# Mutating a nanobody against a DUF3718 domain-containing protein

The target is a DUF3718 domain-containing protein from Pseudidiomarina.

Target sequence: MLLLAAIGTLLPITPVSAQALSGTDELALVFCTYVRDNDSNRLRSKLRAERLRMRDIYSSVRCNDSSLIQFALRHKSYDIGRYIASSVEPEDIQASGDYEWARQHQLLDNPIGQVLRARLTQ

Starting nanobody, numbered sequentially rather than by an antibody scheme: QVQLQESGGGLVQPGGSLRLSCAASGDLSRISLVGWYRQAPGHQRELVAVKVSRGGTNYTESVKGRFTISRDNARKMVYLQMNSLKPEDTAVYYCNAIIKSPDDDDDDLYDYWGQGTQVTVSS

This is the structural model for those sequences.
Amino acid sequence: MLLLAAIGTLLPITPVSAQALSGTDELALVFCTYVRDNDSNRLRSKLRAERLRMRDIYSSVRCNDSSLIQFALRHKSYDIGRYIASSVEPEDIQASGDYEWARQHQLLDNPIGQVLRARLTQ
Amino acid sequence: QVQLQESGGGLVQPGGSLRLSCAASGDLSRISLVGWYRQAPGHQRELVAVKVSRGGTNYTESVKGRFTISRDNARKMVYLQMNSLKPEDTAVYYCNAIIKSPDDDDDDLYDYWGQGTQVTVSS
């Protein structure tokens, strides 16, 4: 009698890695973890505790080589991603290429993508 | 603190129109965006329309050309004009606003929701 262990195709939770252009990678990892977990409350609290604003970190933090918005899109973190997409500076959205990245990956038909489109239309 | 309250839902025939209203109380001068969501039975809540204060609007594909989001700052109102209604538009509709903290040293955004108003489009 052969017991097939369901070696599940459990989608592996990709380990989160983070990089900061300045500051600590530990802090960047915390921000990336909150984005993965769709936890906008902890992100806001952590920014306040560090006396940082979204504009202070957006251009410098990468989560698995993605911007915070791209990372939120990959993880379907729509609450925190909507928060981030509404708060970042327009030049940072444009410089990161978030809209074009989302378009190419067919990730615009969601709350984050709709905010991105609205930010770029007049 | 902000509070949102929807009104204007009801029963309508296919092809009809409704205008949803969302009355807001509190300081709206710091709104980052306003939006309308809907949730049909057995479905997840979906974004219908969004209006960014320093930008434009966007709509989910199924409502483009039929629905219009607008804002009246003087009256502290957000509207959703719904034309050419279809049975698939039947849902509870929720008003949403993301508002920047009133503290100038604080960059936090606060997410506010109304209680919802039922729209039923009978076939």

Every structure and outcome here is computed by comparing predicted complexes, and none is measured.

## S32N

The CDR1 mutation S32N improves predicted binding. The starting nanobody cannot be placed reliably on the target, whereas this design can, with N32 hydrogen bonding to the backbone of target S86. The longer amide side chain plausibly reaches a partner that serine cannot. This design becomes the reference, on which further mutations are made and judged.

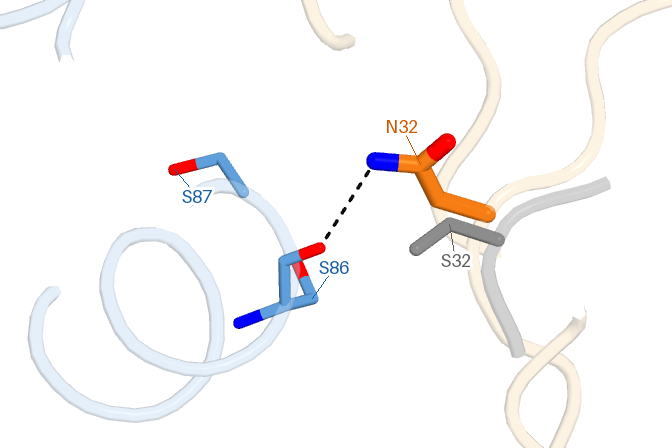
S32N beside target S86 and S87, with the old side chain gray, the new one orange and target residues blue. Only one of the repeated predictions is pictured each time, with dashes for its possible hydrogen bonds; a bond that most other predictions lack is treated as absent in the text.

## N58S and D105W

Combining N58S in CDR2 with D105W in CDR3 gives a predicted gain. N58 rests against target Q114, R117 and A118; the smaller serine still touches the first two and adds a hydrogen bond to Q114. D105 has no stable partner, but tryptophan lies against target R51 and R53, as aromatic rings often do with flat guanidinium groups. Either mutation could be responsible, and both are carried forward.

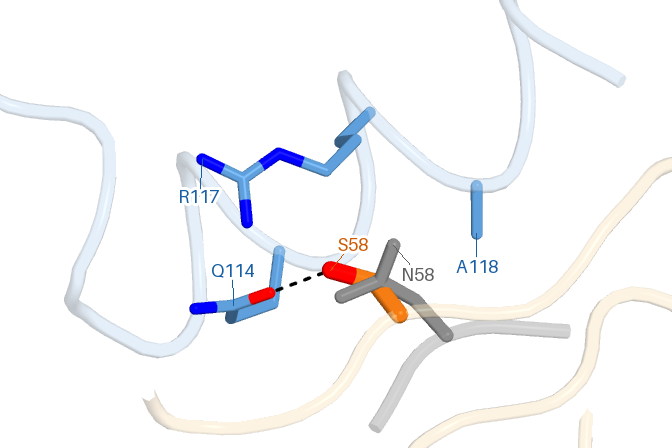
N58S with target Q114, R117 and A118.

## I98D, Y110W and D111Y

With I98D, Y110W and D111Y in CDR3, predicted binding is essentially unchanged. Binder position 98 loses its packing against target R82, and either ring at 110 only grazes target R44. D111Y exchanges a salt bridge to target R82 for packing on R82 and Y83. Gains and losses may cancel, and the reference stays.

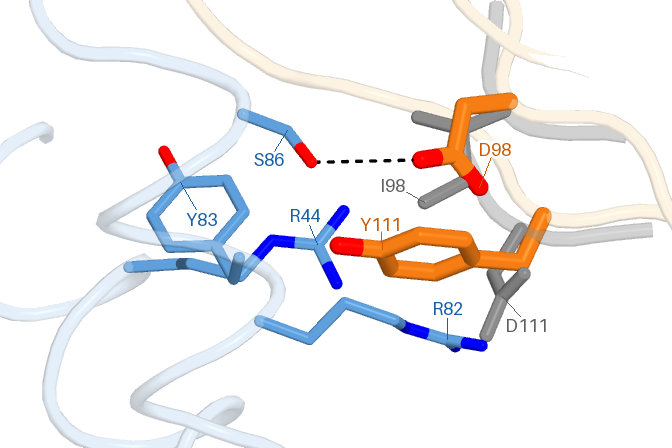
D111Y and I98D with target R44, R82, Y83 and S86.

## Y59S, L109E and Y110W

The modelled interface improves with Y59S in CDR2 plus L109E and Y110W in CDR3. Binder position 59 loses a backbone hydrogen bond to target Q114, and E109 gives up the leucine's packing on target Y83, S86 and S87. W110, however, now settles against target S40, R44, D79 and Y83.

The same tryptophan makes little contact in the previous design, so its fit seems to depend on its neighbours, perhaps on the leucine vacating space. All three mutations enter the reference.

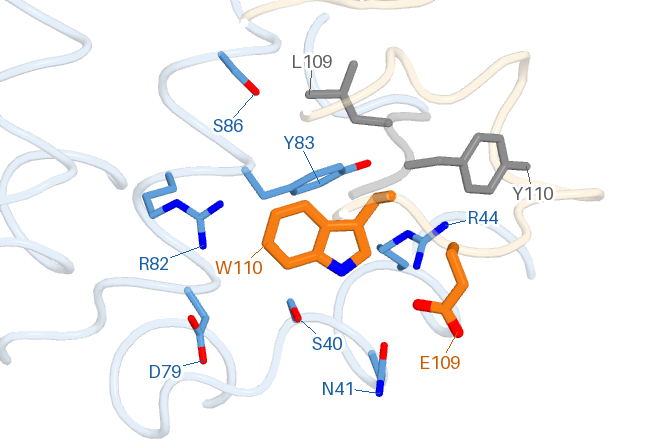
Y110W and L109E with target residues including S40, R44, D79 and Y83.

## L33I and S59R

Computed binding goes down with L33I in CDR1 and S59R in CDR2. Isoleucine touches target S86 and V115 just as leucine does, and R59 bonds to target Q114 only through its backbone. Elsewhere, binder salt bridges appear while backbone hydrogen bonds to target R44, R48 and T121 vanish. A positive charge near target R117 may be unwelcome, but the contacts single out no cause. Neither mutation is kept.

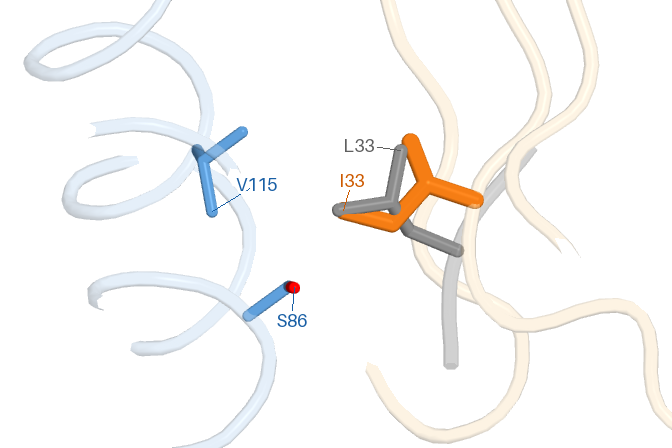
L33I with target S86 and V115.

## S58N, S59N and D104Y

S58N and S59N in CDR2, together with D104Y in CDR3, lower predicted affinity. Restoring N58 preserves packing but removes the hydrogen bond to target Q114, while N59 stays marginal. Y104 loses the aspartate's contact with target R53, and the salt bridge from binder E61 to target R117 also goes. The result fits a preference for serine at 58 without isolating it, and the reference stands.

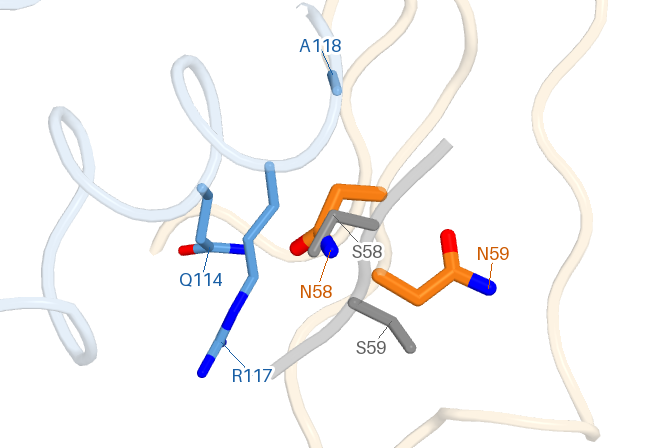
S58N and S59N with target Q114, R117 and A118.

## V52Y and D104Q

Pairing V52Y in CDR2 with D104Q in CDR3 causes a large predicted loss. In the reference, V52 sits against target A118 and R119, and D104 against target R53. The variant has no dependable placement, so its contacts cannot be read. Tyrosine may be too bulky for the valine's space, although D104Q could contribute. Both are discarded.

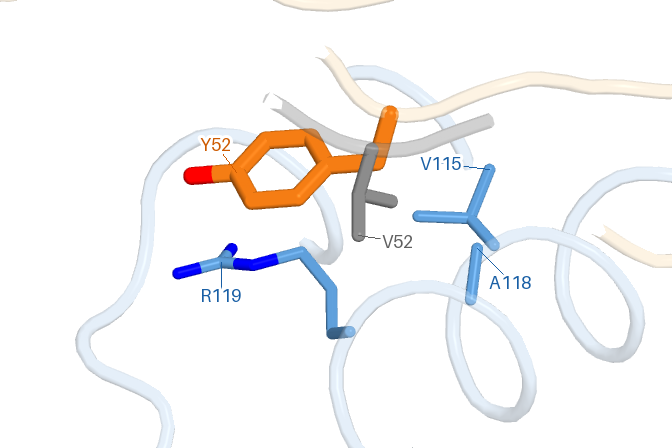
V52Y with target V115, A118 and R119.

## G56T and S59V

Predicted binding is reduced by the CDR2 mutations G56T and S59V. G56 forms backbone-to-backbone hydrogen bonds with target A118 and T121. Threonine packs against both but keeps only the A118 bond, and neighbouring binder T57 loses its own bond to T121. V59, like serine, hardly meets the target. A side chain at 56 probably disturbs the close backbone pairing, and the design is set aside.

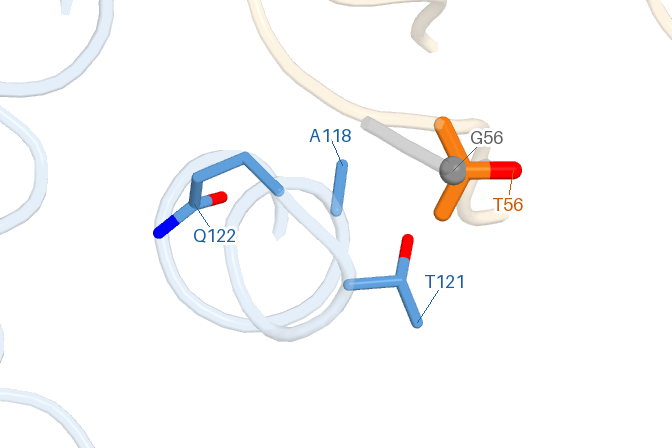
G56T with target A118, T121 and Q122.

## G56D and D104S

The modelled interface deteriorates sharply with G56D and D104S. Again, binder positions 56 and 57 lose their backbone bonds to target T121, this time without new packing to compensate. S104 also loses contact with target R53 and removes a negative charge beside that arginine. Both changes may be costly, and neither is retained.

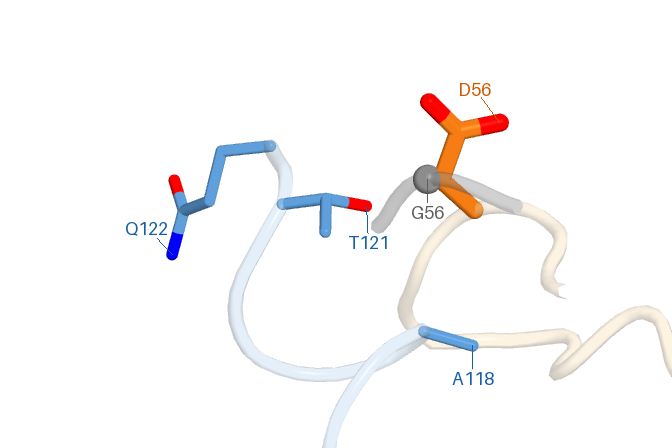
G56D with target A118, T121 and Q122.

## S58Y and D107S

Predicted affinity is far lower with S58Y in CDR2 and D107S in CDR3. No reliable binding arrangement emerges. In the reference, S58 fits against target Q114, R117 and A118, whereas D107 merely brushes target R44. That makes the large ring at 58 the likelier cause. The reference is unchanged.

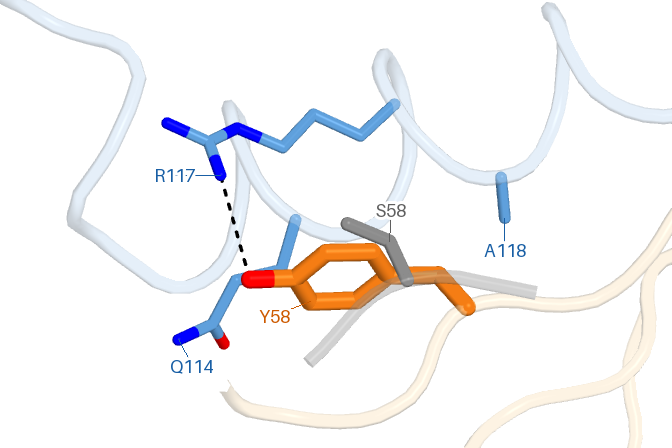
S58Y with target Q114, R117 and A118.

## S58I

On its own, S58I produces a large predicted loss. The nanobody again lacks a trustworthy placement, and here a single mutation is responsible. Isoleucine cannot replace the serine's hydrogen bond to target Q114, and its branched side chain probably crowds the target helix. Serine stays.

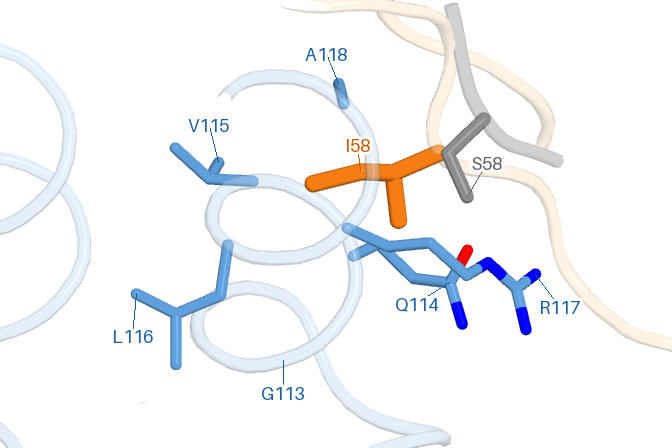
S58I, with the variant laid onto the reference pose beside target Q114, R117 and A118.

## V52A and D106Y

Computed binding goes up with V52A in CDR2 and D106Y in CDR3. Alanine retains the valine's contacts with target A118 and R119. D106 only skims target R48, and Y106 finds no consistent partner.

Elsewhere, binder L33 reaches target R119, and binder G56 and T60 gain hydrogen bonds to target Q122 and D109 respectively, although binder T57 loses its bond to target T121. A smaller residue at 52 may let CDR2 seat more comfortably, but the mutations are not tested separately. Both join the reference.

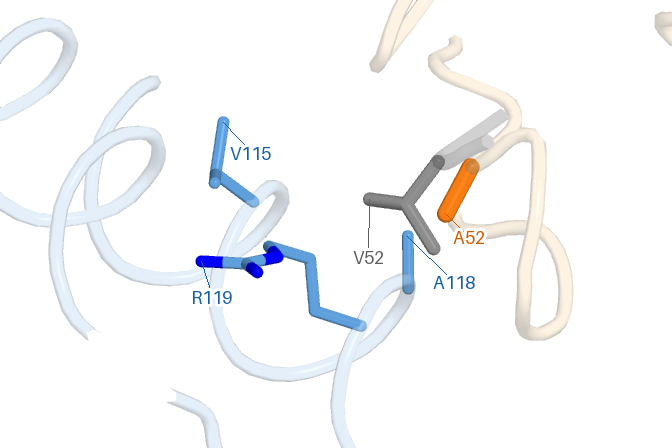
V52A with target V115, A118 and R119.

## I31F and N32F

The CDR1 mutations I31F and N32F greatly reduce predicted binding. Binder position 31 has no lasting contact before or after. F32 packs against target S86, A118 and R119 but loses the asparagine's hydrogen bond, and binder L33 comes away from target S86 and R119. The ring seems to compete with its neighbour while sacrificing a useful polar contact. Neither mutation is adopted.

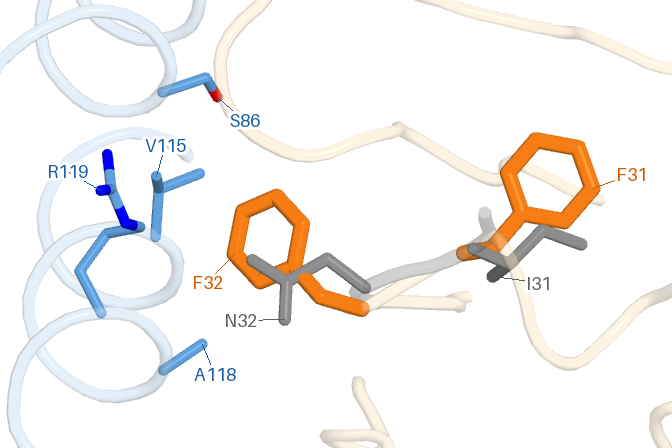
N32F and I31F, with the old binder laid onto the new pose, near target S86, V115, A118 and R119.

## L33I and D111E

L33I in CDR1 with D111E in CDR3 leaves predicted affinity about the same. Isoleucine keeps contact with target R119 but not S86 or V115, while glutamate preserves the salt bridge to target R82. New interactions, including a salt bridge from binder D108 to target R44, may offset the losses. The reference keeps L33 and D111.

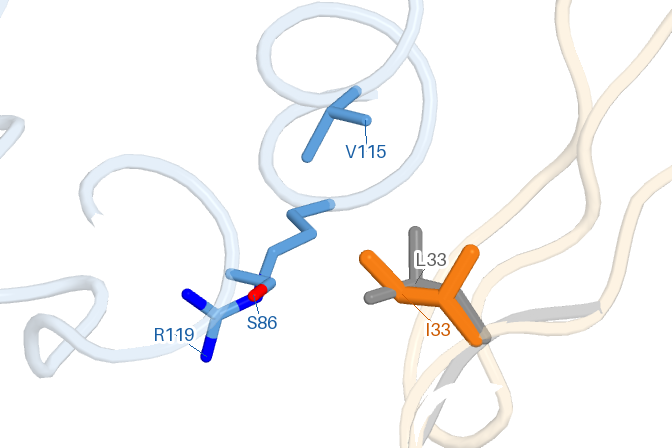
L33I with target S86, V115 and R119.

## V50S, I98Q and P102F

A large predicted loss follows V50S in CDR2 with I98Q and P102F in CDR3. S50 replaces packing on target Q114 with a hydrogen bond, and Q98 trades packing on target S86 for a bond to target R82. F102 keeps the proline's contacts with target Y83 and S87 and adds backbone bonds to target R55 and S86.

However, binder N32 loses its bond to target S86, and binder L33 leaves target S86 and R119. The new hydrogen bonds apparently do not repay the disruption of CDR1, and the design is dropped.

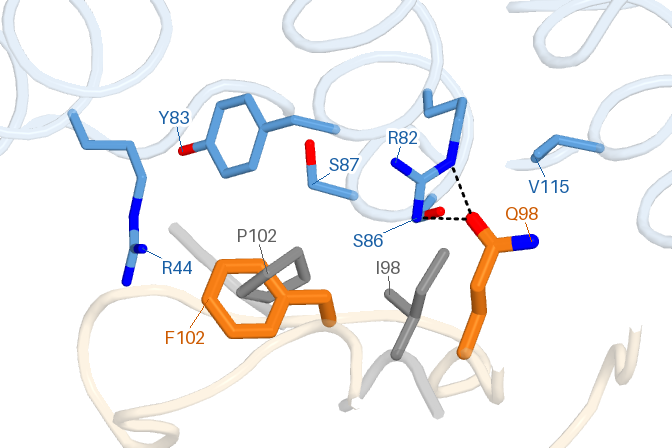
P102F and I98Q with target residues including R82, Y83, S86 and S87.

## G56A and S101T

Computed binding goes down steeply with G56A in CDR2 and S101T in CDR3. Alanine retains none of the glycine's backbone bonds to target A118, T121 and Q122. Binder position 101, previously unengaged, bonds to the backbone of target S86, while binder N32 and L33 lose their hold on that residue. Even a methyl group may be too much at 56, though T101 could also unsettle CDR1. The reference remains as it is.

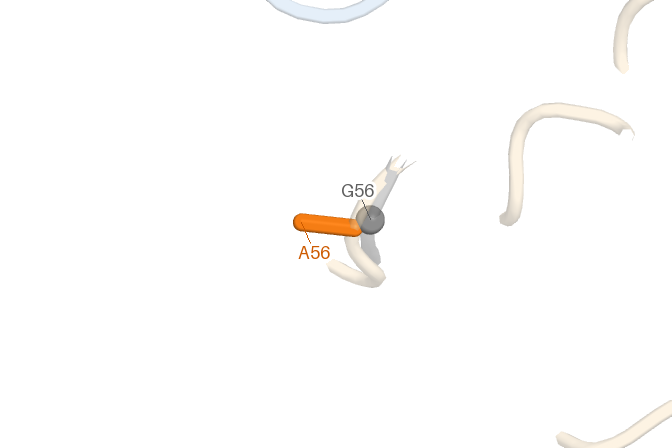
G56A, with the old binder laid onto the new pose and no target residue close enough to draw.

## S59Y, W105D and W110Y

Restoring starting residues through S59Y, W105D and W110Y makes the modelled interface deteriorate. Binder position 59 bonds to target Q114 through its backbone either way. D105 loses the tryptophan's packing on target R51, and Y110 only grazes target R44 and R48, where W110 covers target R44, D79, R82 and Y83. The lost tryptophan surfaces are the likeliest explanation, and the reversions are not kept.

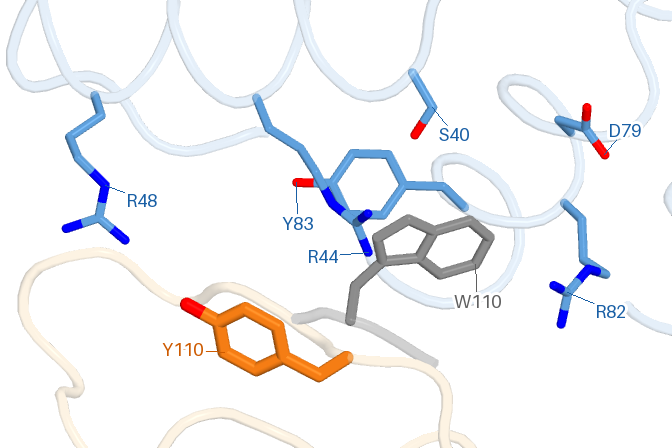
W110Y with target S40, R44, R48, D79, R82 and Y83.

## The final design

The best design overall is the reference established by V52A and D106Y. It carries S32N, V52A, N58S, Y59S, D105W, D106Y, L109E and Y110W. Its complex is modelled with confidence, and its predicted binding is far better than that of the start.

Final sequence: QVQLQESGGGLVQPGGSLRLSCAASGDLSRINLVGWYRQAPGHQRELVAVKASRGGTSSTESVKGRFTISRDNARKMVYLQMNSLKPEDTAVYYCNAIIKSPDDWYDDEWDYWGQGTQVTVSS

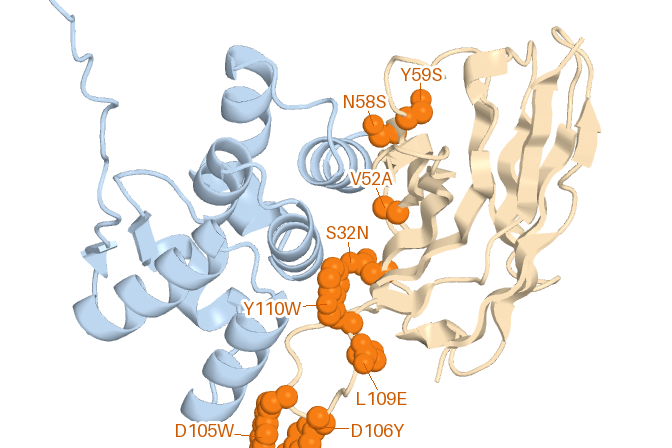
The whole final complex, with the target pale blue, the binder pale orange and side chains that differ from the start as orange spheres.

## What this target wants from a binder

Along target Q114 to Q122, the predictions favor small CDR2 residues that allow a close approach: alanine at 52, glycine at 56 for backbone pairing, and serine at 58 to hydrogen bond with target Q114. Every design that enlarges one of these positions is a predicted loss, although only 58 is tested alone.

At target S86, they favor an asparagine at binder position 32 that bonds to the backbone, with binder L33 packing alongside. New contacts elsewhere tend not to compensate when this CDR1 pair is displaced.

On the arginine-rich surface facing CDR3, they favor broad aromatic side chains: binder W105 against target R51, and binder W110 across target R44, D79, R82 and Y83. Both inferences come from combined mutations. Target R82 also hydrogen bonds with binder Y37 and N96 and forms a salt bridge with either aspartate or glutamate at binder position 111.

The predictions therefore argue against bulk at binder positions 52 and 58, the side chains tried at 56, phenylalanine at 31 and 32 together, and giving up the CDR3 tryptophans.